# Mutating a minibinder against ribosomal protein uS17

The target is bacterial small ribosomal subunit protein uS17.

Target sequence: MEEQAVQKKKSKRSFVGIVTSDKMDKTIVVSVSTKKLHRLYKKYVTRVKKCKAHDETNSAHIGDRVRIVECRPLSREKCWRLAEIIEQAK

Starting binder: SPEVEALNRAELMRIVMNYFKEVEGLSEEEQAEVMRRFRRRMAGFRRRRDERRRRAAAEEAAHQ

All structures and outcomes here are computed predictions, not experimental measurements.

## Gln31 to Tyr and Met42 to Asn

Do these mutations improve recognition of the target? No, predicted recognition is far worse than for the parent sequence, meaning the best design so far.

The binder's Met42 lies against target Ile62 and Gly63, while its Gln31 grazes target Arg65. Short, polar Asn may suit that nonpolar patch poorly, but the candidate cannot be placed reliably, so its contacts are unknown.

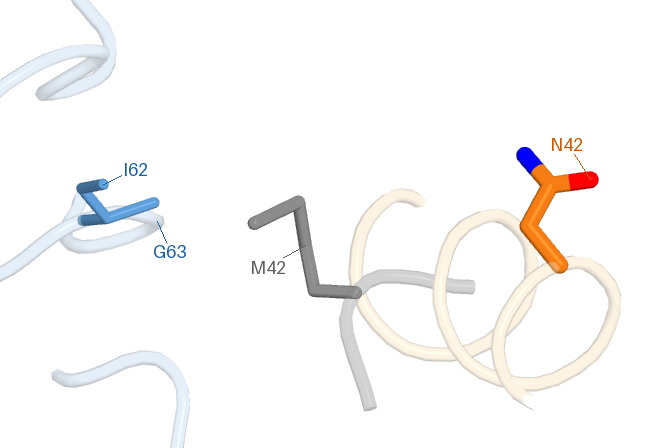
Met42 to Asn on the parent's pose, with the old side chain gray, the new one orange, and target Ile62 and Gly63 blue. The close-ups each come from a single predicted structure, whose polar contacts are dashed; the discussion ignores those that don't recur across predictions.

## Gln31 to Ile and Arg49 to Thr

Should this candidate bind worse than the parent sequence? Yes, it is predicted to bind far worse.

The original side chains only brush target Arg65 and Ile62, respectively, and the candidate has no dependable pose. Such light contacts do not explain the loss.

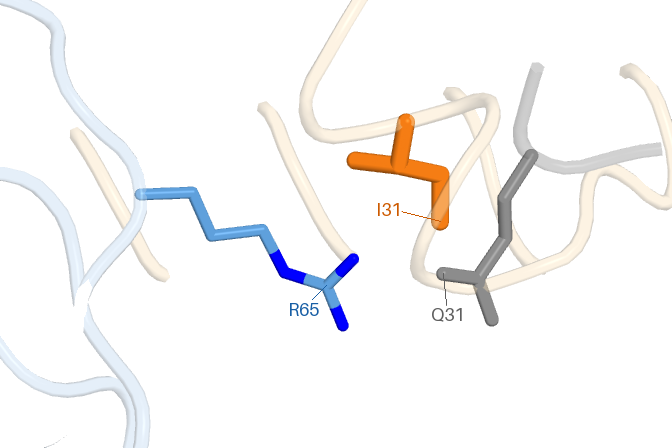
Gln31 to Ile on the parent's pose, beside target Arg65.

## Phe20 to Glu and Met42 to Ile

What affinity change is expected from this pair? A large decrease.

The binder's Phe20 covers target strand residues Ile18, Ser31, Val32, Ser33 and Val48. Burying a charged Glu there is probably costly, though Ile at position 42 may share the blame, and no trustworthy pose emerges.

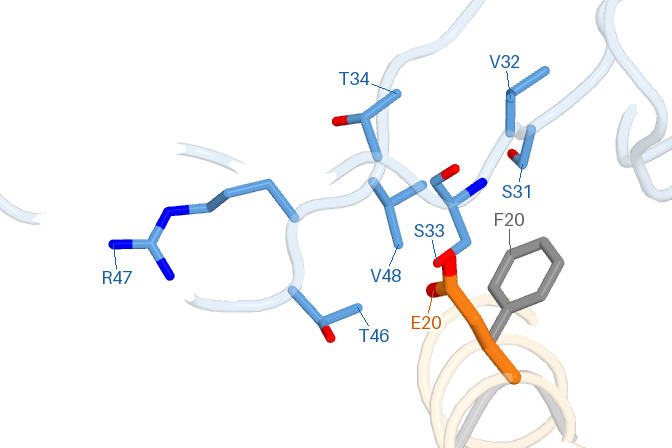
Phe20 to Glu on the parent's pose, near target Ser31, Val32, Ser33 and Val48.

## Phe45 to Trp and Arg46 to Tyr

Could you say whether these changes favor binding? Yes, strongly in the prediction, and this candidate becomes the parent sequence.

In the binder's second helix, Phe45 has no lasting contact and Arg46 only skims target Ile62 and Lys90. Both new rings rest on Ile62, and Tyr46 also hydrogen-bonds to its backbone and meets Lys90. Covering this hydrophobic loop residue plausibly outweighs binder Met13 leaving target Lys50, although neither mutation can be credited alone.

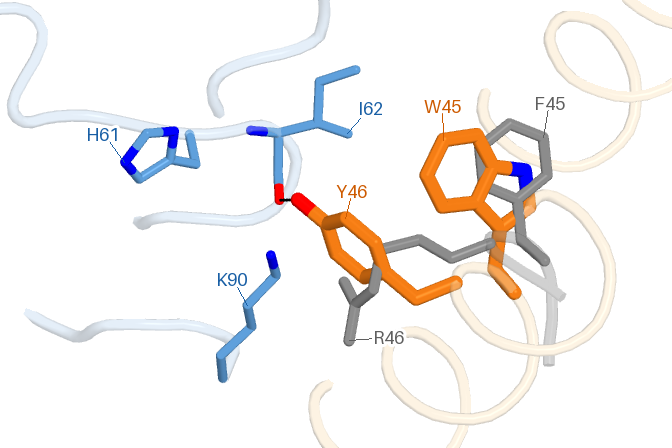
Phe45 to Trp and Arg46 to Tyr, with target His61, Ile62 and Lys90.

## Tyr46 to Leu and His63 to Ser

Does this pair confer better recognition? No, predicted recognition worsens.

Leu lacks Tyr's hydroxyl and reach, losing the hydrogen bond to target Ile62 and the contact with Lys90. Binder Met42 also leaves target Ile62 and Gly63, suggesting a looser hold on this loop. Binder position 63 has no steady contact either way.

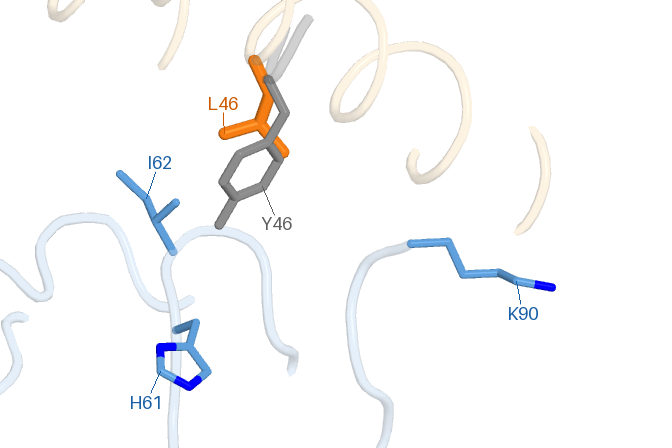
Tyr46 to Leu, with target His61, Ile62 and Lys90.

## Phe38 to Asn and Arg39 to Lys

Would you expect weaker binding than with the parent sequence? Yes, modelled binding is weaker.

Asn gives up Phe38's packing against target Ile18 and Gly63. Lys keeps the positive charge but trades Arg39's salt bridge with target Glu87 for contact with Ala89 and Lys90. Either loss could contribute.

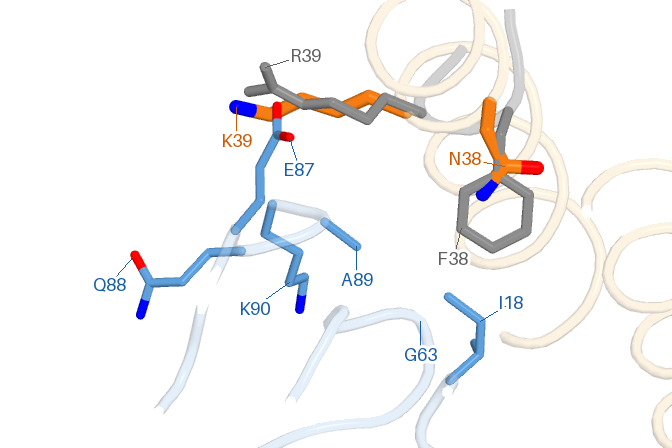
Phe38 to Asn and Arg39 to Lys, with target Ile18, Gly63, Glu87, Ala89 and Lys90.

## Arg9 to Gln and Met35 to Trp

How is affinity expected to change here? It is predicted to increase, and both mutations are carried forward.

Where Arg9 has no stable partner, Gln hydrogen-bonds to the backbone of target Thr20. Trp, like Met35, lies against target Arg65 and Glu87, perhaps offering them a broader surface. Binder Met13 also regains target Lys50, and binder Arg39 bonds to the backbone of target Ala89. Each mutation's share is unknown.

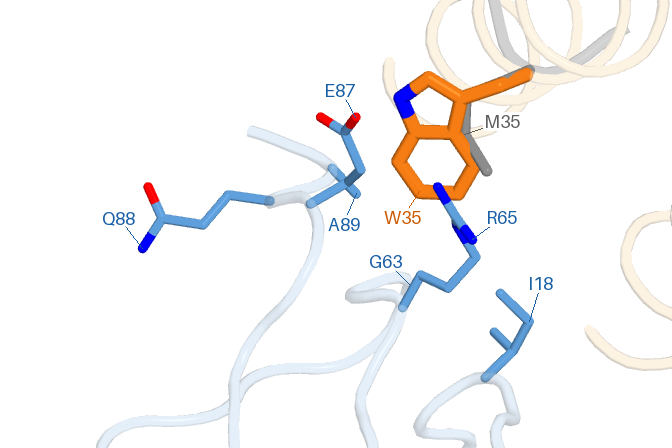
Met35 to Trp, with target residues including Arg65, Glu87 and Ala89.

## Phe38 to Trp and Tyr46 to Gln

Are these favorable changes for binding? No, they are predicted to be very unfavorable.

Though larger, Trp fails to keep Phe38's contacts with target Ile18 and Gly63. Gln loses Tyr46's hydrogen bond and hardly reaches target Ile62. Binder Met42 also slips off target Ile62 and Ala89, so the damage may be cumulative.

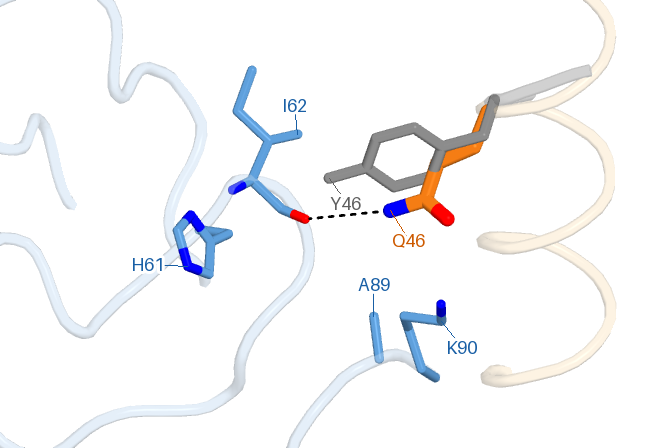
Tyr46 to Gln, with target His61, Ile62, Ala89 and Lys90.

## Tyr19 to Ala and Tyr46 to Met

Is recognition improved by these mutations? No, predicted recognition is about the same, and the parent sequence stays.

Ala drops Tyr19's contact with target Ile18, and Met keeps target Lys90 but releases Ile62. Binder Trp35 now reaches target Ile18, and binder Arg39 forms a salt bridge with target Glu87, which may compensate. Neither tyrosine appears indispensable.

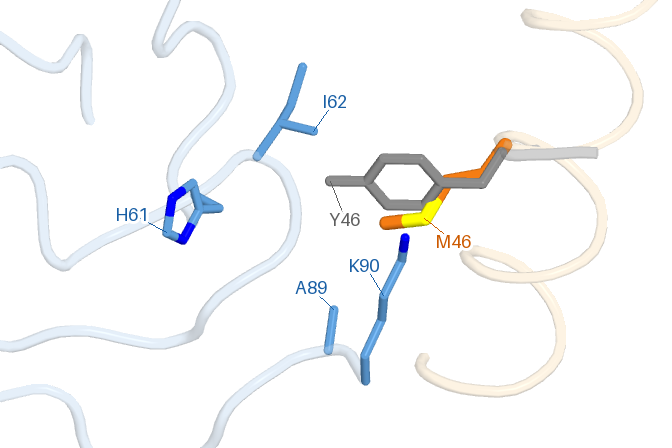
Tyr46 to Met, with target His61, Ile62, Ala89 and Lys90.

## Leu12 to Val and Tyr46 to Arg

Should this candidate bind less well than the parent sequence? Yes, computed binding is worse.

Shorter Val scarcely reaches target Thr20 and Ile62, where Leu12 sits. Arg retains Tyr46's contact with target Lys90 but not Ile62. Uncovering Ile62 from two sides, or bringing like charges together, may be responsible.

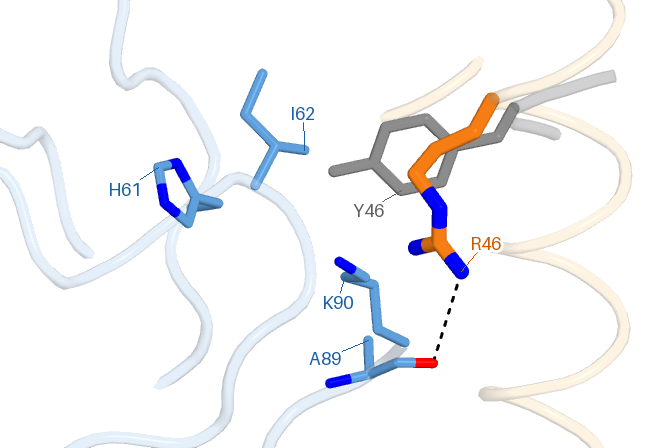
Tyr46 to Arg, with target His61, Ile62, Ala89 and Lys90.

## Leu12 to Ala and Met42 to Ser

What should happen to affinity with this pair? A large decrease is predicted.

Binder Leu12 and Met42 both press on target Ile62. Neither small replacement holds any target contact, and the binder shifts position, suggesting that the longer hydrophobic side chains help seat it.

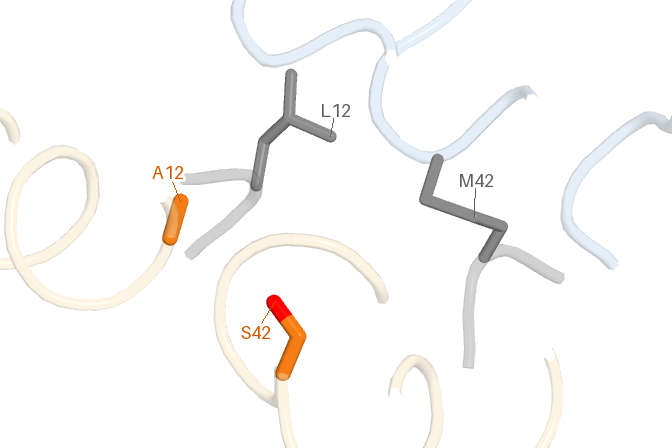
Leu12 to Ala and Met42 to Ser, with the parent laid onto the candidate's pose.

## Phe20 to Tyr and Glu24 to Ile

Would you call these mutations favorable for binding? No, the prediction is unfavorable.

Tyr keeps most of Phe20's packing, loses target Val32, and hydrogen-bonds to the backbone of Ile18 and Ser31. Ile gives up Glu24's hydrogen bond to target Thr46 and most of its contact with Lys35. The new bonds may not repay these losses and the cost of burying a hydroxyl.

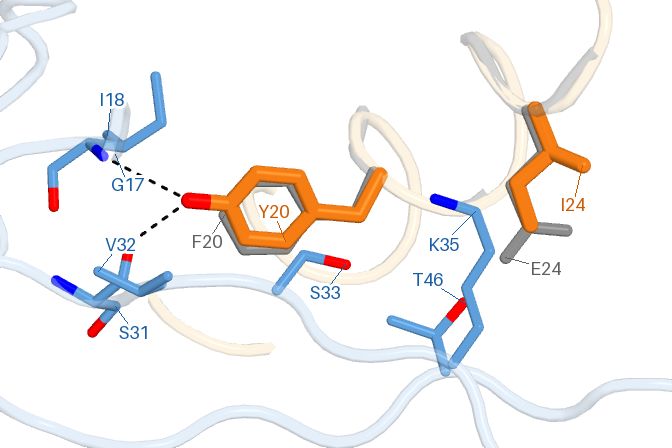
Phe20 to Tyr and Glu24 to Ile, with target Ile18, Ser31, Val32, Lys35 and Thr46.

## Lys21 to Thr and Met42 to Val

Does this candidate recognize the target better? No, modelled recognition falls sharply.

Thr loses only Lys21's glancing contact with target Thr46. Val keeps target Ala89 but misses Ile62 and Gly63, and binder Arg39 loses its backbone bonds to target Gln88 and Ala89. A branched side chain probably cannot match Met's flexible reach.

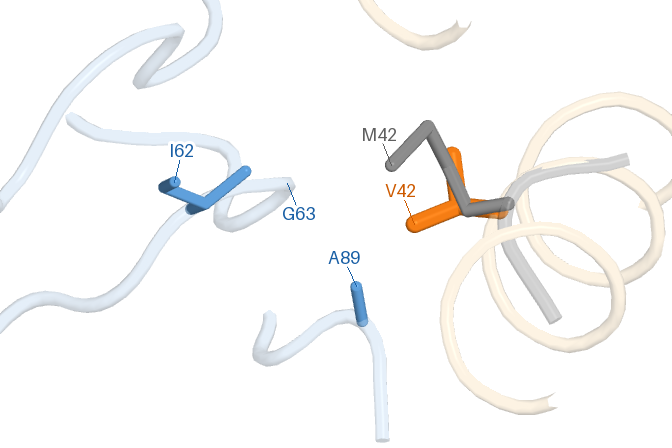
Met42 to Val, with target Ile62, Gly63 and Ala89.

## Glu24 to Ser and Phe38 to Gln

Is this candidate likely to bind worse than the parent sequence? No, it is predicted to bind about equally, and the parent stays.

Ser hydrogen-bonds to target Lys35, in place of Glu24's bond to target Thr46. Gln loses Phe38's contacts with target Ile18 and Gly63, so that packing seems dispensable here, unless Ser offsets its loss.

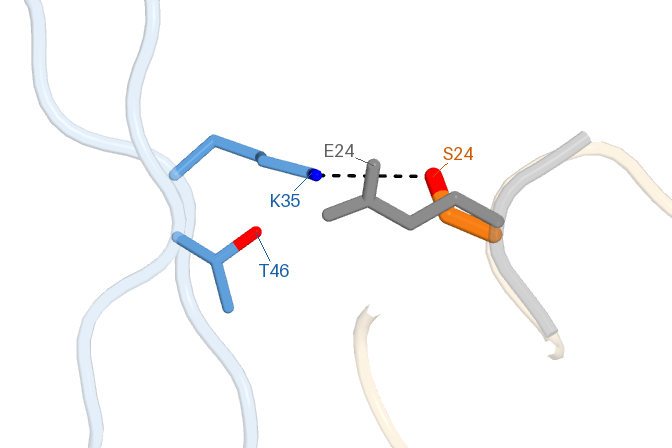
Glu24 to Ser, with target Lys35 and Thr46.

## Phe20 to Met and Phe38 to Ile

Which way should affinity move with these mutations? Predicted affinity drops steeply.

Two rings that contact target Ile18 disappear, and the candidate finds no reliable placement. Since the binder can lose Phe38 without penalty in one pairing, Phe20 is the likelier cause, though Ile may bring its own problems.

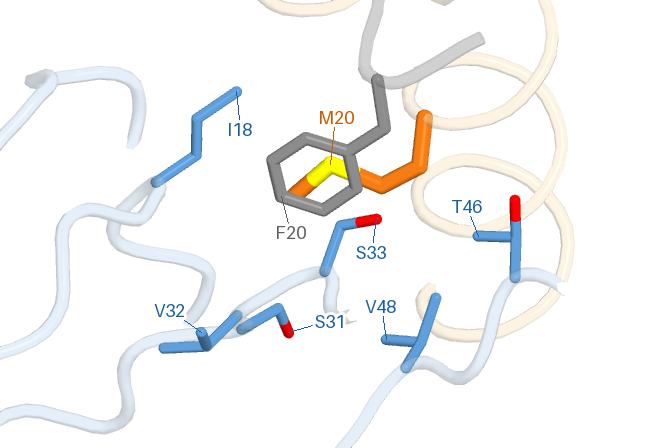
Phe20 to Met on the parent's pose, near target Ile18, Ser31, Val32, Ser33 and Val48.

## Val16 to Ala and Phe38 to Leu

Does this pair favor binding? No, it is computed to be highly unfavorable.

Binder Val16 sits on target Ile18 and Thr20, and binder Phe38 also meets Ile18. Shrinking both may leave that strand poorly covered, but the candidate's pose is too uncertain to tell.

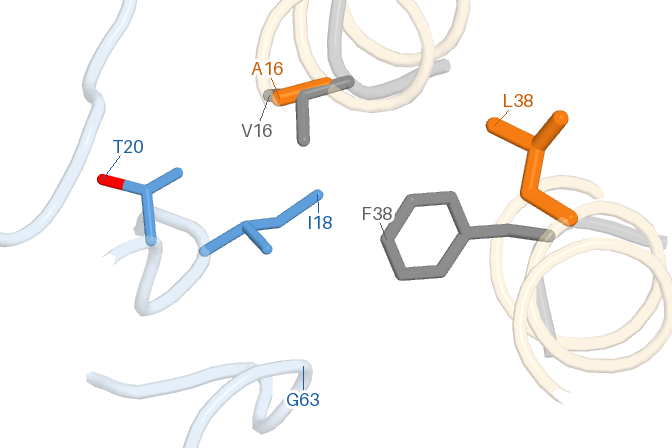
Val16 to Ala and Phe38 to Leu on the parent's pose, with target Ile18, Thr20 and Gly63.

## What this target wants from a binder

The best design combines Arg9 to Gln, Met35 to Trp, Phe45 to Trp and Arg46 to Tyr. It is predicted to bind far better than the start, with a confidently modelled interface.

Final binder: SPEVEALNQAELMRIVMNYFKEVEGLSEEEQAEVWRRFRRRMAGWYRRRDERRRRAAAEEAAHQ

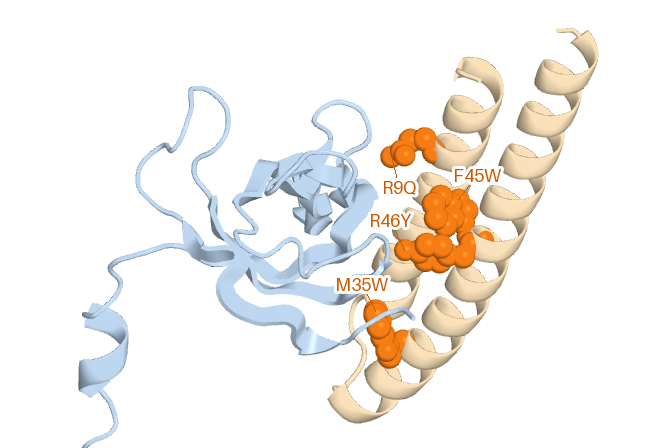
The final complex, with the target pale blue, the binder pale orange and the mutated side chains as orange spheres.

The predictions favor hydrophobic cover over target Ile18, Thr20, Val48 and Ile62. On the binder's first helix, that means aliphatic Leu12 and Val16 and aromatic Phe20. On the second, it means long, flexible Met42 and aromatic Trp45 and Tyr46, with Trp35 against target Arg65 and Glu87. Around this core, the binder's polar Gln9, Glu24 and Arg39 supply hydrogen bonds.

The predictions discourage shrinking binder positions 12 and 16, replacing Phe20, or replacing Met42, whose every substitution accompanies a large loss. Positions 19, 24, 38 and 46 tolerate change in some pairings. Because all mutations come in pairs, each single-position preference remains an inference.